Student: The surface this nanobody covers is a patch of helices, strand and loops on UPF0235 protein D6682_06040, from unclassified Zetaproteobacteria.

The target sequence is MIPEGVCDCGSDGLYLRVHAQPGARNPGVRGLHGNAVKVAVREAAEGGKANRAVAQVVAEGLGVTVRDVTVRSGRTARAKRLFIAGDAQLLRRRLLDWLGLREG

The starting binder is QVQLQESGGGLVQPGGSLRLSCAASGSISSINIMGWYRQTPGNQRELVATISRGGATNYADSLKGRFTISRENAENTVYLQMNSLKPEDTAIYYCKYIEFRGGSGPEIYWGQGTQVTVSS

Tutor: We number each chain sequentially, without an antibody numbering scheme. All structures and binding effects here are computed predictions, not laboratory measurements.

At the start, the binder's CDR2 lies along the target's P27 to R30 stretch and reaches V57 and E60. CDR1 touches target G61. In CDR3, K96 forms a salt bridge with target D97, and F100 rests against target L62, G63 and R94. Each mutant is made from the running best and compared with it.

Student: Can you tell me whether I98→N, in the binder's CDR3, damages the interface?

Tutor: Yes, predicted binding suffers badly, so the starting design stays. I98 only grazes target D97, yet the mutant has no reliable docked position. So faint a contact doesn't explain this. Perhaps a hydrophobic side chain here helps support the loop.

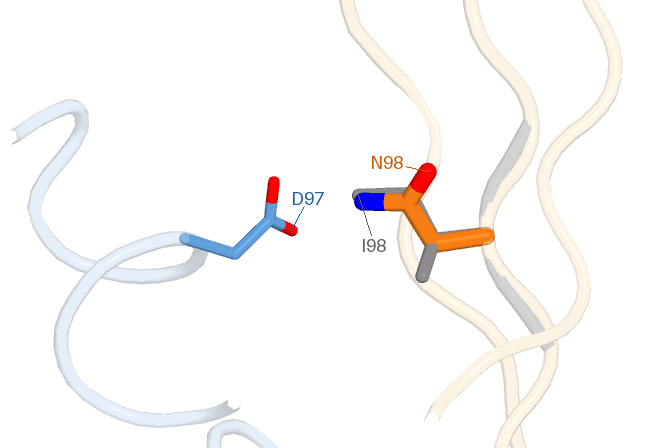
I98→N is laid onto the earlier pose near target D97, with the old side chain gray, the new one orange and target residues blue. Here and below, any dashes link polar atoms that lie close in one sampled model; the description keeps to bonds found in a majority of the models.

Student: Does G54→R, in CDR2, improve binding, or is it a liability?

Tutor: It improves predicted binding and becomes the running best. Glycine offers only a backbone hydrogen bond to target E60. Arginine keeps that and lies against target Q56 and E60, while binder R53 gains its own backbone bond to E60. A long, positive side chain plausibly suits this acidic spot.

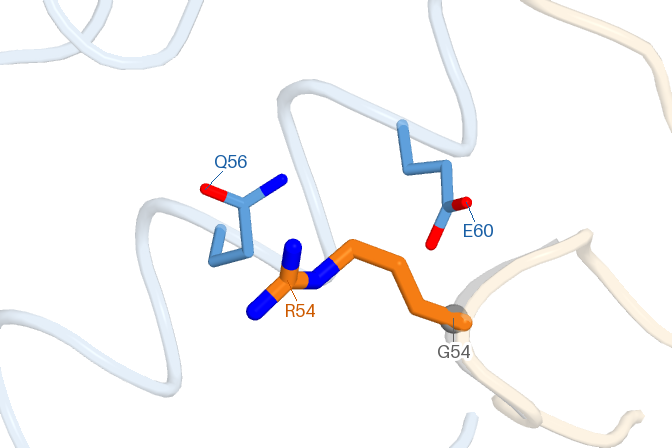
G54→R is shown with target Q56 and E60.

Student: Which way does R54→F shift affinity?

Tutor: Downward; predicted affinity drops sharply, and R54 stays. Arginine's contacts with target Q56 and E60 give way to a complex that can't be placed with confidence. A rigid, greasy ring is probably a poor partner for these polar residues.

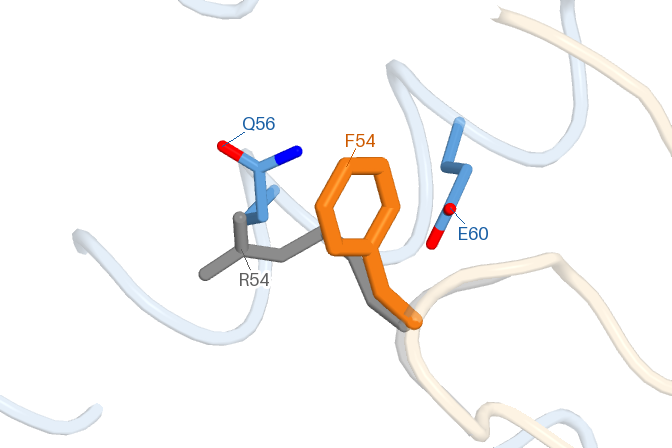
R54→F is laid onto the earlier pose beside target Q56 and E60.

Student: I'm tempted to drop S52→G, also in CDR2. Would I miss a better binder?

Tutor: No, drop it; predicted binding declines. Serine sits against target E60 and hydrogen-bonds to it, whereas glycine hardly reaches it. The hydroxyl seems a useful donor for that carboxylate.

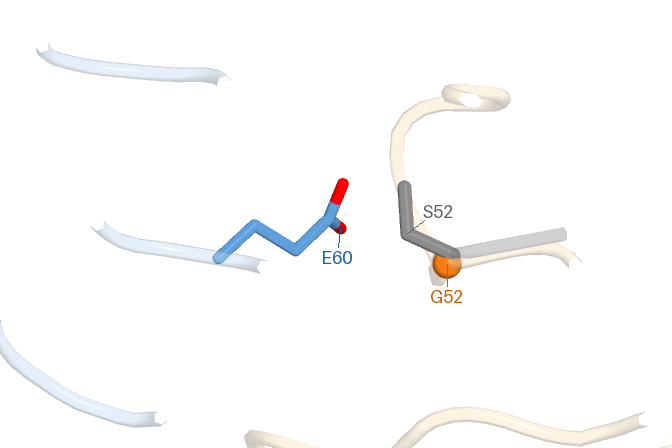
S52→G is shown with target E60.

Student: Does F100→G, in CDR3, harm the interface?

Tutor: Yes, modelled binding suffers greatly, so F100 stays. Its ring covers target L62, G63 and R94, while glycine merely brushes G63 and V64. Elsewhere, binder Y37 gains hydrogen bonds to target D97 and binder A56 settles against target P27. But binder R53 and R54 lose their backbone bonds to target E60, and binder T57 loses a bond to target R30. The ring may steady the whole binder.

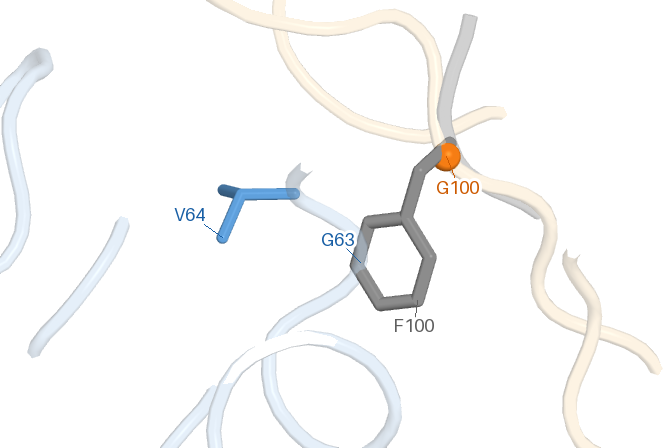
F100→G is shown near target G63 and V64, with the old binder laid onto the new pose.

Student: Are R54→L and A56→I in CDR2, together with G103→Y in CDR3, an improvement or a liability?

Tutor: A severe liability in the prediction, and none is carried forward. Beforehand, R54 engages target Q56 and E60, A56 skims target P27, G28 and V57, and G103 skims target L90 and R94. Afterwards, no dependable pose emerges. Leucine may suit the acidic site poorly, as phenylalanine seems to, but we can't assign blame among three edits.

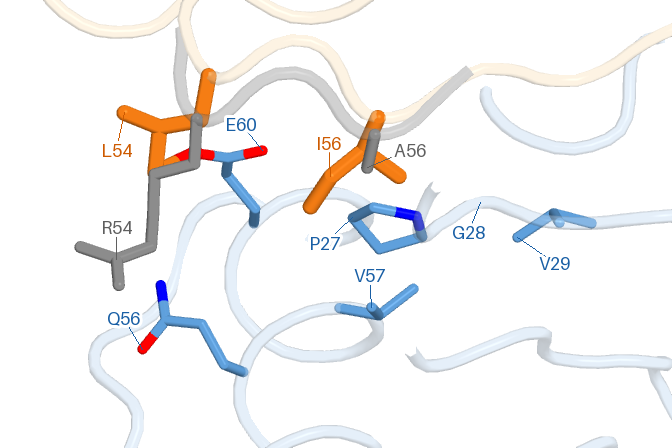
A56→I and R54→L are shown with target P27, G28, V29, Q56, V57 and E60.

Student: Predict the direction in which T57→V, in CDR2, moves affinity.

Tutor: Downward; affinity is expected to fall, so T57 stays. Both residues pair their backbone with target P27 and V29. Threonine also bonds to the P27 backbone through its side chain and makes two hydrogen bonds to target R30, and valine loses all three. Their shapes are similar, which points to the hydroxyl.

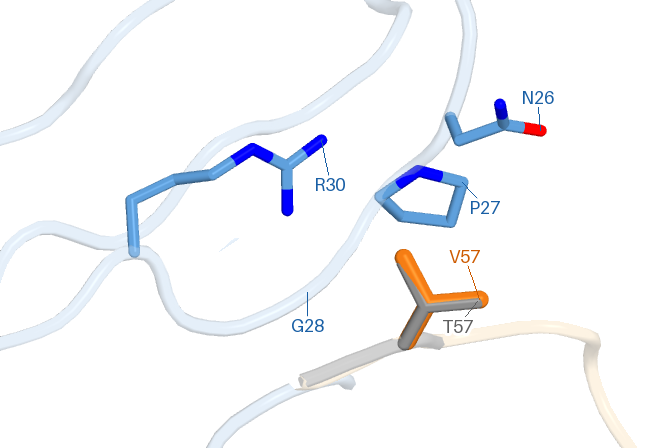
T57→V is shown with target N26, P27, G28 and R30.

Student: Would leaving out S52→T mean missing a better binder?

Tutor: Yes, keep it; it is predicted to bind better and becomes the running best. Threonine preserves serine's hydrogen bond and close contact with target E60, and binder A56 now rests against target P27. The added methyl may help settle CDR2 while the hydroxyl keeps its job.

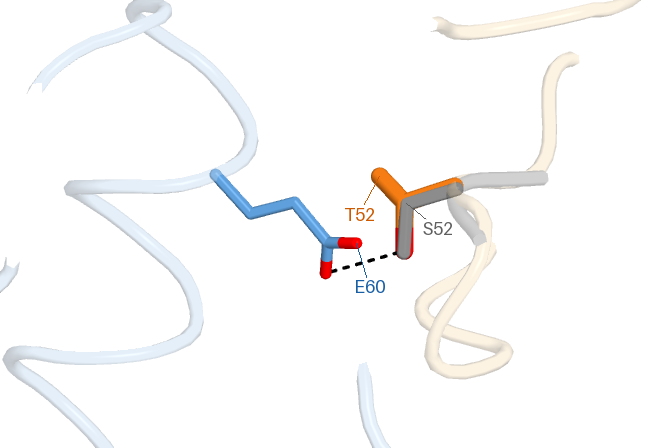
S52→T is shown with target E60.

Student: Does R53→S, next door, damage the interface?

Tutor: Yes, predicted binding suffers, so R53 stays. Both residues make the same backbone hydrogen bond to target E60, so the contacts don't account for it. Losing positive charge near that glutamate is one possibility.

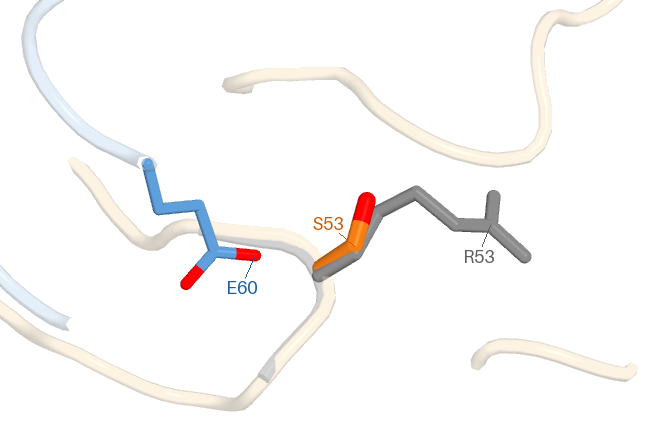
R53→S is shown with target E60.

Student: Does T57→F help or hinder?

Tutor: It is a major liability for predicted binding, and threonine stays. The backbone bonds to target P27, V29 and R30 survive, and the ring lies against target N26 and R30. But the side-chain hydrogen bond to R30 is gone. As with valine, a nonpolar group apparently can't replace the hydroxyl.

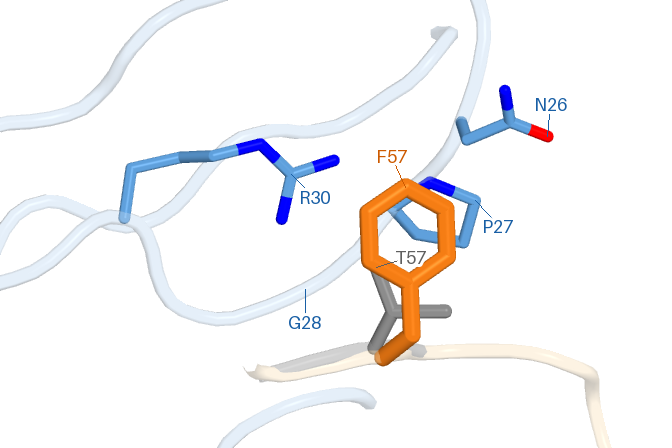
T57→F is shown with target N26, P27, G28 and R30.

Student: Where does affinity go with F100→L, S104→Y and G105→F together in CDR3?

Tutor: Steeply downward in the prediction, so the running best stands. Originally F100 covers target L62, G63 and R94, the S104 backbone bonds to R94, and G105 grazes target L90. The mutant has no convincing bound arrangement. Losing one ring could hurt, as could crowding the loop with two others, but this mutant can't separate those causes.

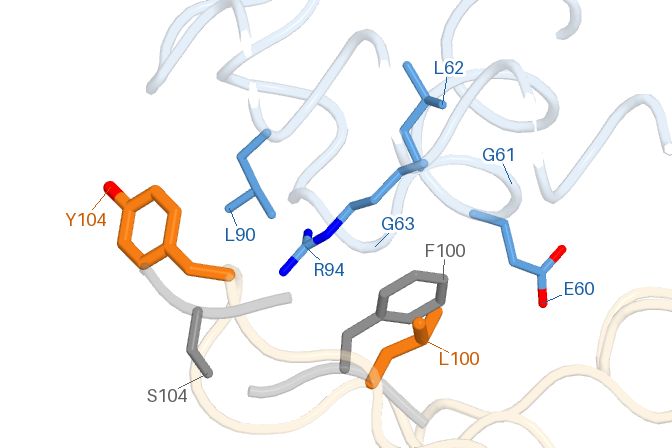
F100→L and S104→Y are laid onto the earlier pose by target E60, G61, L62, G63, L90 and R94.

Student: Suppose I drop I33→H, in CDR1. Do I lose a better binder?

Tutor: No, drop it; computed binding declines. Histidine keeps isoleucine's contact with target G61, reaches target W98 and hydrogen-bonds to the backbone of target E60. However, binder R53 loses its bond to E60, and binder A56 loses contact with target V57. The new contacts seem to come at CDR2's expense.

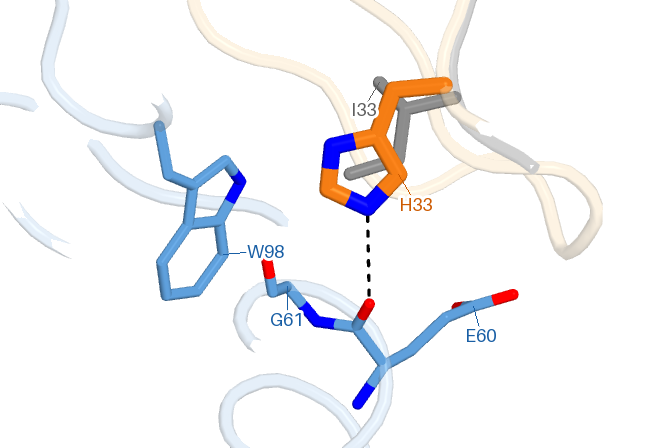
I33→H is shown with target E60, G61 and W98.

Student: Would S104→G, in CDR3, damage the interface?

Tutor: No, predicted binding holds about level, and the running best keeps serine. The hydrogen bond to target R94 comes from the backbone, which glycine supplies too, so the serine side chain seems to add little.

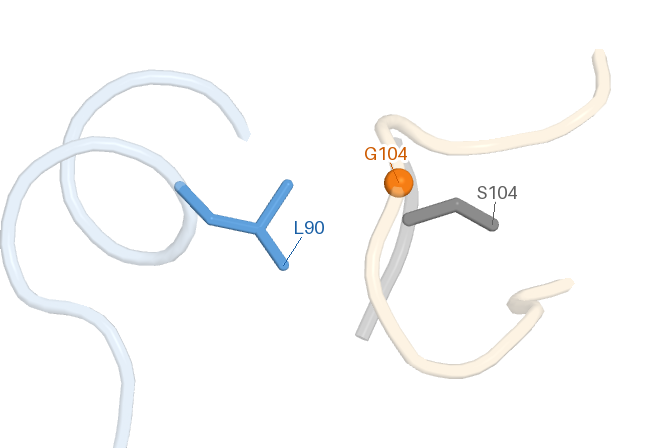
S104→G is shown near target L90.

Student: Is R54→G in CDR2, combined with E99→Q and S104→R in CDR3, a benefit or a liability?

Tutor: A large predicted liability, so all three are set aside. Binder position 54 keeps its backbone bond to target E60 but no longer lies against Q56 and E60. Position 99 has no lasting target contact either way, and 104 keeps its backbone bond to target R94.

Binder I31 gains contact with target G63, but binder Q44, L47 and R53 lose their links to target R102, G100 and E60, respectively. Undoing the helpful arginine probably contributes, though no edit is isolated here.

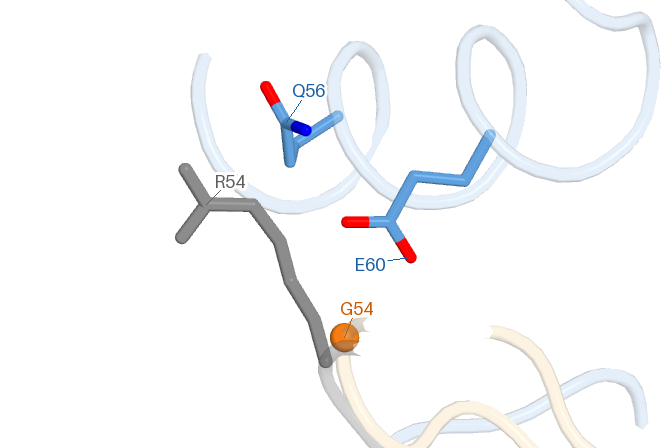
R54→G is shown with target Q56 and E60.

Student: In which direction does P106→S, in CDR3, shift affinity?

Tutor: Upward; predicted affinity rises, making this the running best. Proline scarcely meets target R94, whereas serine hydrogen-bonds to it. The backbone bond to R94 also moves from binder S104 to G105. Removing proline's rigid ring may let the loop fit around the arginine while adding a polar partner for it.

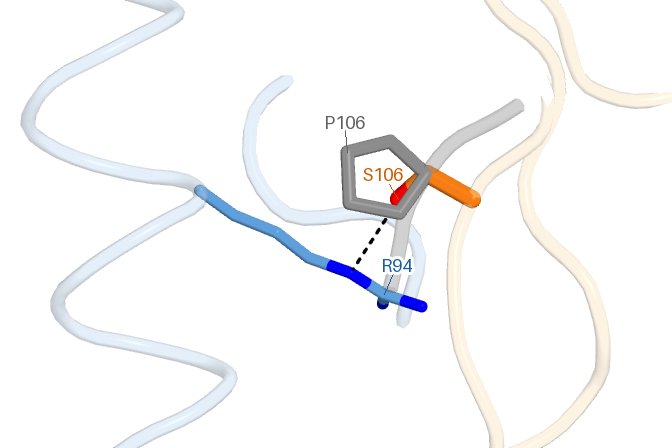
P106→S is shown with target R94.

Student: If I drop the mutant combining A56→Y in CDR2 with I98→V and G103→Y in CDR3, do I miss a better binder?

Tutor: Yes, keep it; predicted binding improves, and all three edits carry forward. Alanine touches target P27 and V57, and Y56 extends that coverage to Q56 and E60. V98 remains hydrophobic and, like isoleucine, only grazes target D97. Y103 trades glycine's faint contact with target L90 for a hydrogen bond to target D68.

Binder R54 also gains a salt bridge with target E60, and binder G102 a backbone bond to target R94. The credit belongs to the set, especially as G103→Y also appears in the unfavorable mutant with R54→L and A56→I.

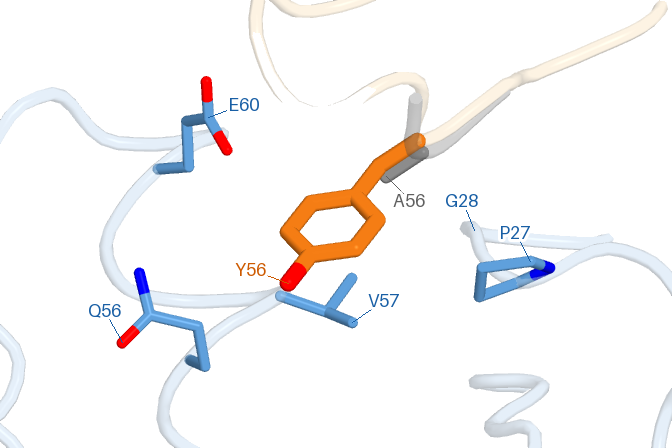
A56→Y is shown with target P27, G28, Q56, V57 and E60.

Student: Which design is best overall?

Tutor: That last one, carrying S52→T, G54→R, A56→Y, I98→V, G103→Y and P106→S. It is predicted to bind far better than the start, with a confidently modelled interface.

Its sequence is QVQLQESGGGLVQPGGSLRLSCAASGSISSINIMGWYRQTPGNQRELVATITRRGYTNYADSLKGRFTISRENAENTVYLQMNSLKPEDTAIYYCKYVEFRGYSGSEIYWGQGTQVTVSS

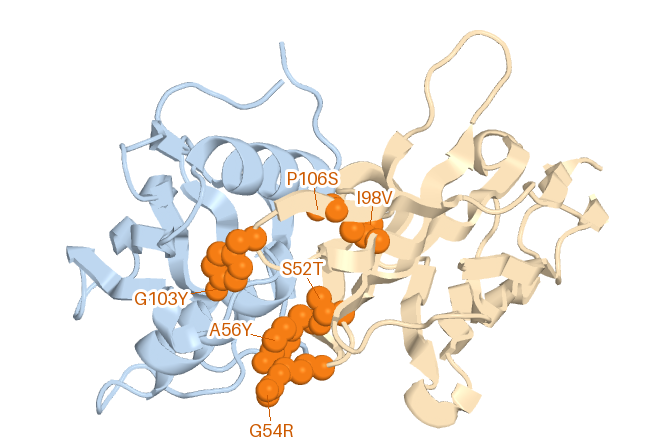
The whole final complex shows the target in pale blue and the binder in pale orange, with side chains that differ from the start as orange spheres.

Student: So what does this target want from a binder?

Tutor: Around target E60, the predictions favor hydrogen-bond donors and positive charge: threonine at binder 52 and arginines at 53 and 54. Along target P27 to R30, they favor backbone pairing plus the hydroxyl of binder T57. Around target R94, they favor the ring of binder F100, a serine at 106 and a loop that offers backbone hydrogen bonds.

Tyrosines at binder 56 and 103 are favored as part of a set with V98. Binder I33 is preferred over histidine against target G61. The salt bridge from binder K96 to target D97 is retained, as are contacts from binder N58 and framework Q44 and L47, though no mutant tests those positions.

The predictions argue against greasy side chains at binder 54 or 57, glycine at 52 or 100, and asparagine at 98. They also warn against adding contacts at the cost of the existing hydrogen bonds to target E60 and R30.